Antibody Fv designs against a PqqD family protein

An asparagine in the short loop between a strand and a helix marked this site on the target, a PqqD family protein from Bacteriovoracales (the sequence may represent one domain). All structures were computed, and every effect on binding was a judgment drawn from a predicted interface rather than a measurement.

Target sequence: MANEGSHLGGNMLTKVGKLKTAEENGPIILENAEGKNYEVNSVIAFVWGKLDGATTDDKISEELSTIAQIENKEAQNVVTEAIKALQDVELVEAQA

Starting Fv: VH: QVQLVQSGAEVKKPGASVKVSCKASGYTFTSFNLHWVRQAPGQGLEWIGKIYAGTGNTHFNQKFEDRATLTVDRSTSTVYMELSSLRSEDTAVYYCAKLSFSSRNYWGQGTTVTVSS VL: DIQMTQSPSSLSASVGDRVTITCRTSGNIIAGWAWYQQKPGKAPKLLIYNTYNLEDAVPSRFSGSGSGTDYTLTISSLQPEDFATYYCQHQDLYTVTFGGGTKVEIK

Computed backbone of the complex, before any changes:
Amino acid sequence: MANEGSHLGGNMLTKVGKLKTAEENGPIILENAEGKNYEVNSVIAFVWGKLDGATTDDKISEELSTIAQIENKEAQNVVTEAIKALQDVELVEAQA
Amino acid sequence: QVQLVQSGAEVKKPGASVKVSCKASGYTFTSFNLHWVRQAPGQGLEWIGKIYAGTGNTHFNQKFEDRATLTVDRSTSTVYMELSSLRSEDTAVYYCAKLSFSSRNYWGQGTTVTVSS
Amino acid sequence: DIQMTQSPSSLSASVGDRVTITCRTSGNIIAGWAWYQQKPGKAPKLLIYNTYNLEDAVPSRFSGSGSGTDYTLTISSLQPEDFATYYCQHQDLYTVTFGGGTKVEIK
């Protein structure tokens, strides 16, 4: 069974941590596994929410392109940078 | 090449409305948002709102939500911004722009709207 | 929503100076960040998109960074053509916000 469009090598990414609060017009707060809180914008929250260990970053990019109405290449760049930022603060991990 | 060409300058009295057009070319018009941004003399940039040309769906800066209307004519690849109940503080250059998260942004040449008694 | 404040509102500098302009935010991790240059009578020109990426044909003396709540534009060695007003921009899924602007003037 072939992996669907993985370009992160053989490892899929999955979100870790939890959403602490997301009120209308309020801050979106994500808590990592170490208990540290991060306020994020809606683009970061969207990408984080799609990282489930099975959804490829190509698919996330297509969905972002649709919801934000931007070119797919632009969405790919945004998703790549969002994932790096989320990894840097331990809100994403590679799934074995 | 992407081009955004706007209608000409307008002079209006307080209480009137103004409708500015923006004709787009050089890209798939119905696949992207067009944005409106204004700049009063000596002031910074102020985002008014956006319209998705494919469906006509809009989002606005809350400040303008009650007075601004965005519409689209897909047959001419043209977006319209209408601002009603004009006040002297609405005097500004109004820009349409194709804004994106991560790549080239394109701006129209600007349309000066002057509101004076 | 993410709140932001651009500083300084103006600065005076000499050719060759290192110039840093900051937008501070309520958020720690933000996508959709950009920097614009604007000269009088002209539309804004994109310099930096997605926090770090230079737009084509923008000189390498311009750089962007984001660290925690600080998003900065740096001009490593100011040139005569760099005297202008600079704006940060934040774009999330539905809305766009511009910073108040920073006018860079010749000393």

Numbering runs sequentially along each chain, not by an antibody scheme. The asparagine was target N41. In the starting model, light-chain CDR-L1 ran beside it and the strand at target Y38 and E39, while CDR-L3 met the helix beginning at target S42. The heavy chain covered target A68 to V78. Each design was compared with the reference, meaning the best design so far, initially the starting Fv.

Design 1. Taken alone, light-chain L93→M in CDR-L3 was predicted to bind far less tightly than the reference. The leucine had rested against target S42, V43 and I67, with its backbone hydrogen-bonded to S42. With methionine, the complex could not be modelled reliably. A compact, branched side chain may have suited this largely nonpolar spot better than a longer, flexible one.

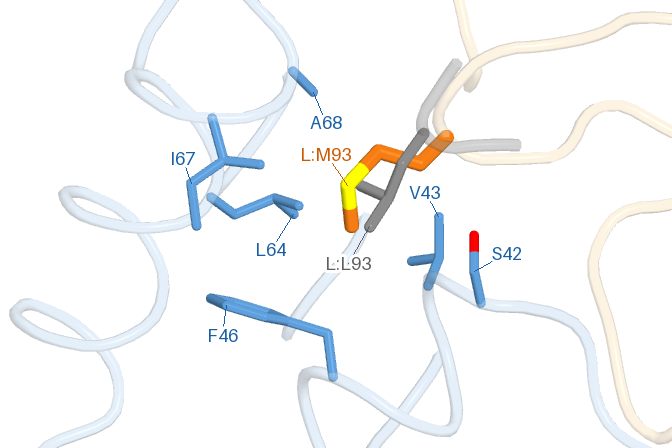
Light-chain L93→M near target S42, V43 and I67, with the old side chain in gray, the new one in orange and target residues in blue. Each close-up shows one of several predicted models, with close polar atoms joined by dashes; the text goes by what most predictions agree on, which may be fewer bonds.

Design 2. Introducing heavy-chain S103→Y with light-chain L93→N brought a steep decline in predicted binding, and no dependable placement on the target. The CDR-H3 serine had only grazed target E74. Asparagine put a polar amide where leucine had covered target V43 and I67, a plausible cost, although the bulky tyrosine could also have contributed.

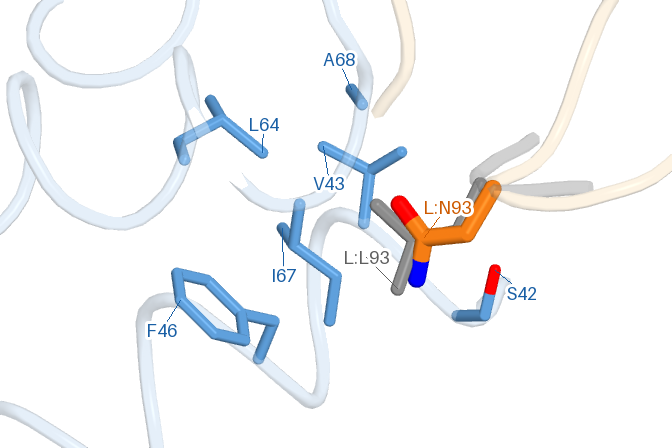
Light-chain L93→N, overlaid on the earlier design's complex, near target S42, V43 and I67.

Design 3. Against the target, light-chain D92→S in CDR-L3 made for a much worse predicted binder. The aspartate had lain against target S42, and the serine variant found no convincing arrangement. A carboxylate often suits the start of a helix, where backbone NH groups are exposed, and a short, neutral serine may have been a poor substitute.

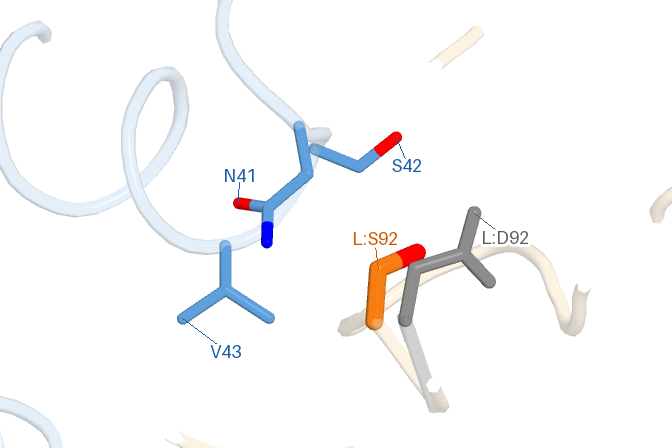
Light-chain D92→S beside target N41, S42 and V43.

Design 4. On its own, light-chain A31→E in CDR-L1 was expected to bind far more weakly than the reference. Alanine had fitted against target V43 and I44 while its backbone hydrogen-bonded to N41. No trustworthy complex emerged with glutamate, probably because a long, charged side chain was hard to accommodate against that nonpolar surface.

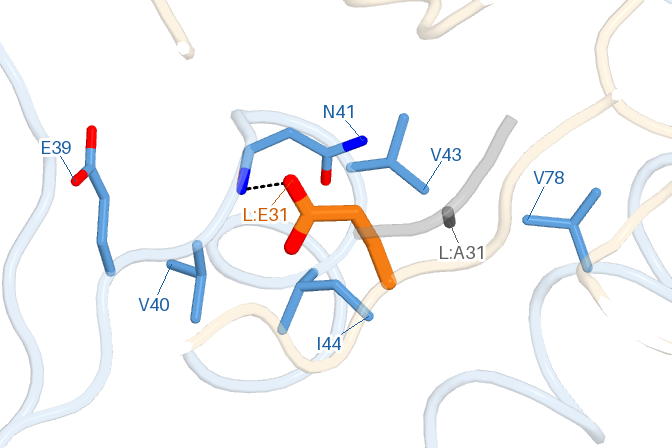
Light-chain A31→E near target N41, V43 and I44.

Design 5. Introducing heavy-chain S31→T and N33→Y, both in CDR-H1, gave essentially no shift in predicted binding. Threonine, like serine, only brushed target Q69. The asparagine's hydrogen bond to the backbone of target A68 gave way to tyrosine lying against Q69. Light-chain CDR-L1 engaged target N41 more fully, but heavy-chain F32 and F101 lost target E71 and V78, respectively. Gains and losses seemed to cancel, and the reference stayed.

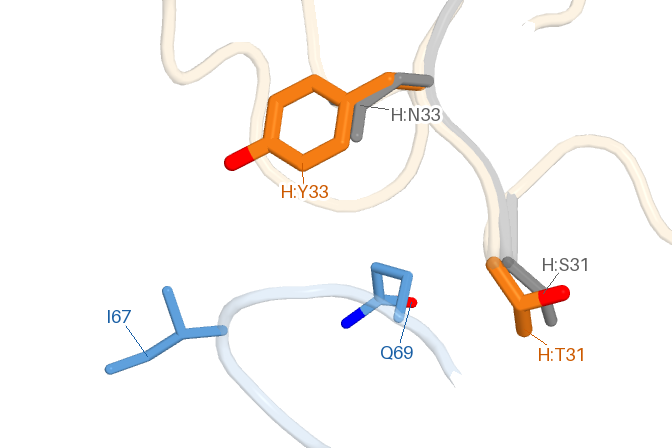
Heavy-chain N33→Y and S31→T near target I67 and Q69, with the old binder overlaid on the new complex.

Design 6. Light-chain I29→W in CDR-L1 made for a far poorer binder in the prediction. Isoleucine had occupied a hydrophobic patch formed by target Y38, V40, I44 and V89, its backbone pairing with those of E39 and N41. The tryptophan variant could not be placed with confidence. Its indole was perhaps too large to fit while preserving that pairing.

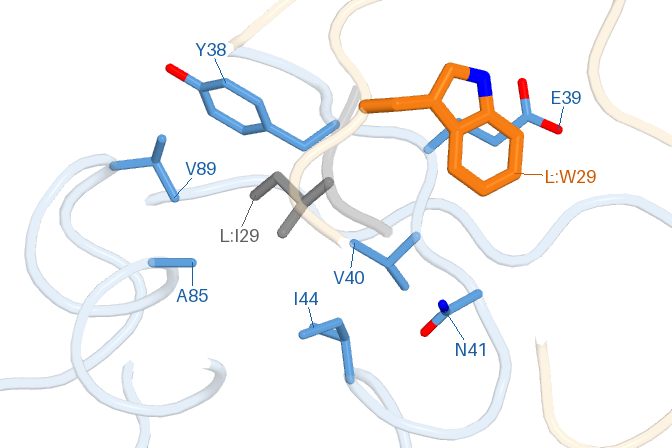
Light-chain I29→W among target Y38, V40, I44 and V89.

Design 7. Taken together, light-chain I29→G and I30→H were predicted to bind much less tightly than the reference, and left the binding geometry uncertain. Glycine removed the side chain that had filled the hydrophobic patch, and histidine replaced an isoleucine that had touched target N41. With design 6, this suggested a need for a medium-sized side chain at light-chain position 29, though the histidine's share was unknown.

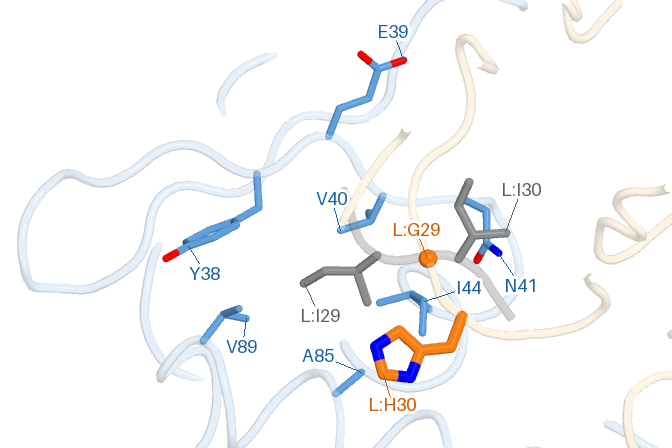
Light-chain I29→G and I30→H near target Y38, V40, N41, I44 and V89.

Design 8. Introducing heavy-chain S31→Q with light-chain D92→S produced a large drop in computed binding. The heavy-chain serine had made only glancing contact with target Q69, and the new complex was too uncertain to read. Removing the aspartate beside target S42 had been enough for such a drop in design 3, so little could be learned about the glutamine.

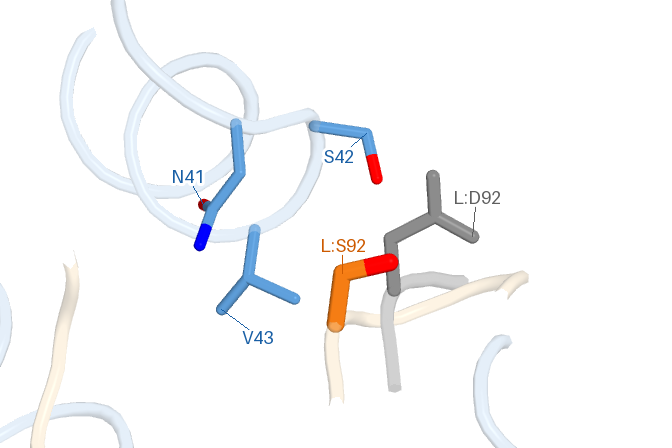
Light-chain D92→S next to target N41, S42 and V43.

Design 9. Heavy-chain N33→D and F101→Y made for a much worse predicted binder, with no reliable docking. The CDR-H3 phenylalanine had nestled among target V43, A68, I70 and V78, where an added hydroxyl might have lacked a partner. Aspartate, meanwhile, could not donate a hydrogen bond to the backbone of target A68 as asparagine could. Design 5 had tolerated losing that bond, which hinted at the new charge or the hydroxyl, but neither edit was isolated.

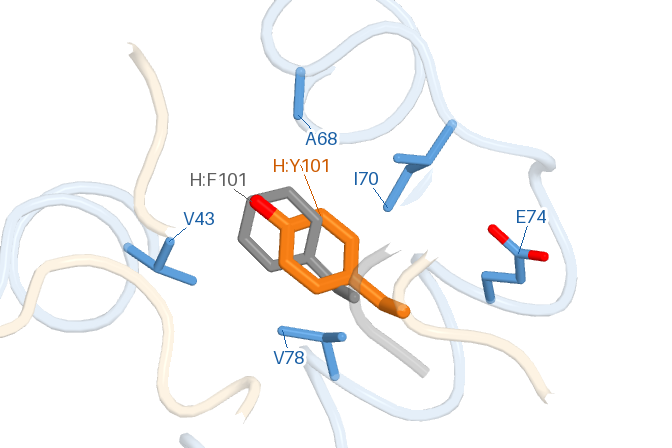
Heavy-chain F101→Y, superposed on the earlier design's complex, among target V43, A68, I70 and V78.

Design 10. As a pair, heavy-chain S103→T and light-chain I30→L were expected to bind less tightly than the reference. The serine had been at the fringe of target E74 and the isoleucine against target N41. Both edits were conservative, and without a dependable model of the variant, the contacts did not explain the loss.

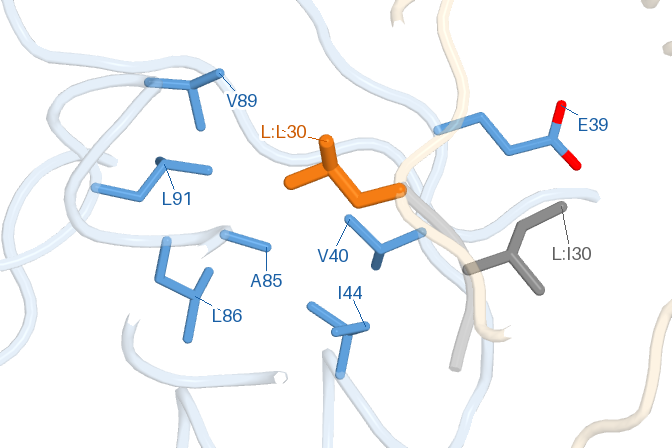
Light-chain I30→L with target E39, V40, I44, A85 and V89.

Design 11. Introducing heavy-chain F32→N with light-chain I30→V brought an improvement in predicted binding. The CDR-H1 phenylalanine had touched target E71, whereas asparagine made no lasting contact. Isoleucine had simply leaned on target N41, but valine hydrogen-bonded to it through the backbone and settled among V43, I44, E81 and A82. Light-chain N28 gained backbone pairing with N41, though it and I29 left target Y38, and heavy-chain Q62 gained a hydrogen bond to target N25. The smaller valine may have let CDR-L1 reseat against the helices, but the credit could not be divided. Both edits were carried forward in the new reference.

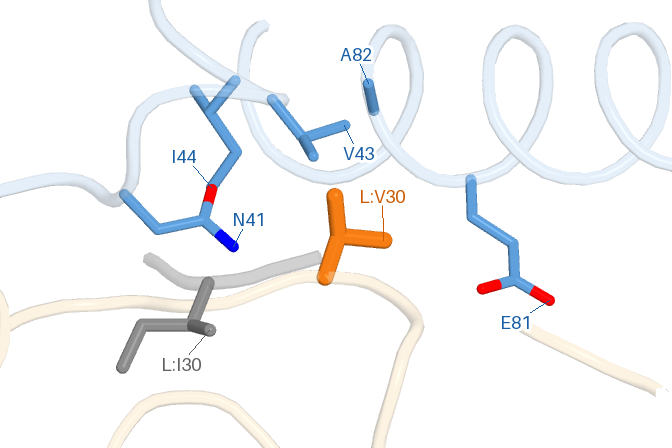
Light-chain I30→V among target N41, V43, I44, E81 and A82.

Design 12. Against the target, light-chain W33→F and Y94→W made for a better predicted binder. Neither residue at position 33 touched the target consistently. In CDR-L3, tryptophan lay against target I67 as tyrosine had, perhaps covering it better with its broader ring. Heavy-chain N33 gained a hydrogen bond to the backbone of target Q69, and light-chain H90 drew against target N41. Heavy-chain F101 slipped from target V43 and A68, and heavy-chain S102 lost a hydrogen bond to target E74. These mixed changes gave no clear explanation. The pair was kept, and this design became the reference.

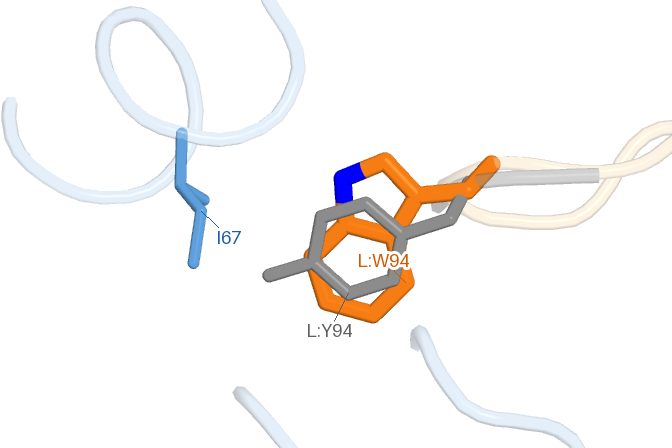
Light-chain Y94→W beside target I67.

Design 13. Taken alone, light-chain G27→L in CDR-L1 was predicted to bind less tightly than the reference. Glycine had scarcely reached target E39, while leucine met E39, V40 and N41, and neighboring light-chain N28 also gained contacts. However, light-chain I2 lost its hold on E39 and N41, and light-chain S26 lost its hydrogen bond to E39. The added bulk apparently displaced interactions worth more than it supplied, and the edit was dropped.

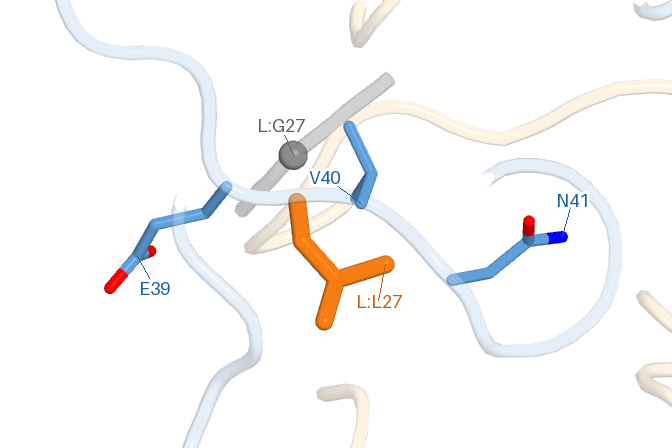
Light-chain G27→L against target E39, V40 and N41.

Design 14. Introducing light-chain N28→L in CDR-L1 improved predicted binding. Asparagine had contributed only backbone pairing with target E39 and N41. Leucine kept that pairing and added contact with target Y38, V40 and V89, the patch that light-chain I29 had occupied at the start. Covering it with a nonpolar side chain was the likely benefit. Light-chain A31 also gained a backbone hydrogen bond to target E81, and light-chain L93 reached target A68. The edit joined the reference.

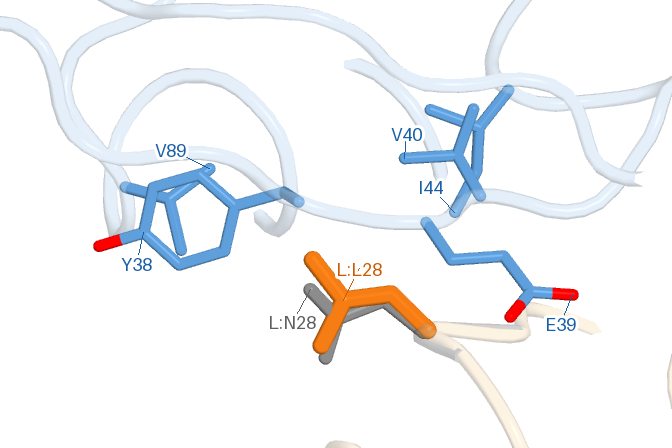
Light-chain N28→L near target Y38, E39, V40 and V89.

Design 15. Heavy-chain S102→Y with light-chain A31→G made for an essentially unchanged predicted binder. In CDR-H3, tyrosine retained serine's backbone hydrogen bond to target E74, lay along E74, N77, V78 and E81, and hydrogen-bonded to E81. Glycine gave up alanine's contact with V78 and its backbone bond to E81, and heavy-chain F101 lost contact with E74. One edit may have offset the other, and neither was carried forward.

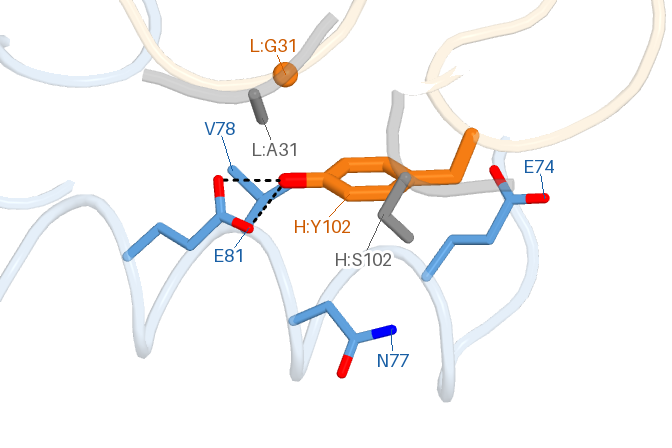
Heavy-chain S102→Y and light-chain A31→G near target E74, N77, V78 and E81.

Design 14 was the best overall, with a confidently modelled interface and far better predicted binding than the starting Fv. It carried heavy-chain F32→N and light-chain N28→L, I30→V, W33→F and Y94→W.

Final Fv: VH: QVQLVQSGAEVKKPGASVKVSCKASGYTFTSNNLHWVRQAPGQGLEWIGKIYAGTGNTHFNQKFEDRATLTVDRSTSTVYMELSSLRSEDTAVYYCAKLSFSSRNYWGQGTTVTVSS VL: DIQMTQSPSSLSASVGDRVTITCRTSGLIVAGFAWYQQKPGKAPKLLIYNTYNLEDAVPSRFSGSGSGTDYTLTISSLQPEDFATYYCQHQDLWTVTFGGGTKVEIK

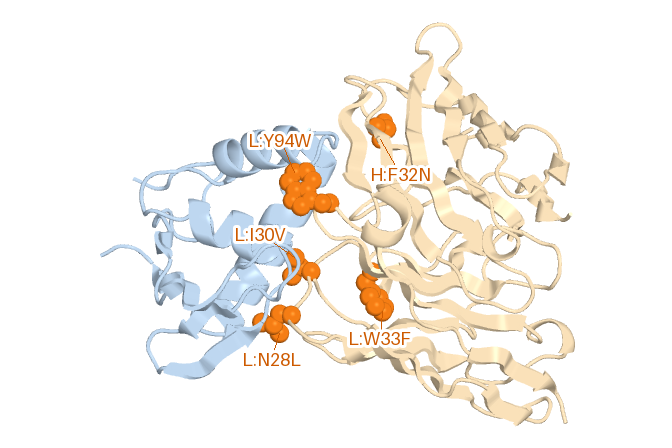
The whole final complex, with the target in pale blue, the binder in pale orange and side chains that differ from the start as orange spheres.

The predictions favored a CDR-L1 backbone paired with target E39 and N41, flanked by modest aliphatic side chains. Light-chain L28 covered target Y38, V40 and V89, light-chain V30 sat against V43, I44 and A82, and light-chain position 31 suited a small, uncharged residue. Light-chain G27 appeared to leave room for I2 and S26 to reach target E39.

In CDR-L3, the models favored light-chain D92, which in the final complex hydrogen-bonded to target N41, S42 and the backbone at the start of the helix. Beside it they favored L93 against target V43 and an aromatic at position 94 over target I67. On the heavy chain, F101 supplied a nonpolar ring among target V43, I70 and V78, while N33 and T55 hydrogen-bonded to target Q69, and the backbone of F101 and S102 to target E74.

The single edits the predictions disfavored were all on the light chain: leucine at 27, tryptophan at 29, glutamate at 31, serine at 92 and methionine at 93. Tyrosine at heavy-chain 101 remained suspect, though it was never tried alone. Overall, the models favored fitting nonpolar side chains to the hydrophobic patches without disturbing the hydrogen bonds around target N41.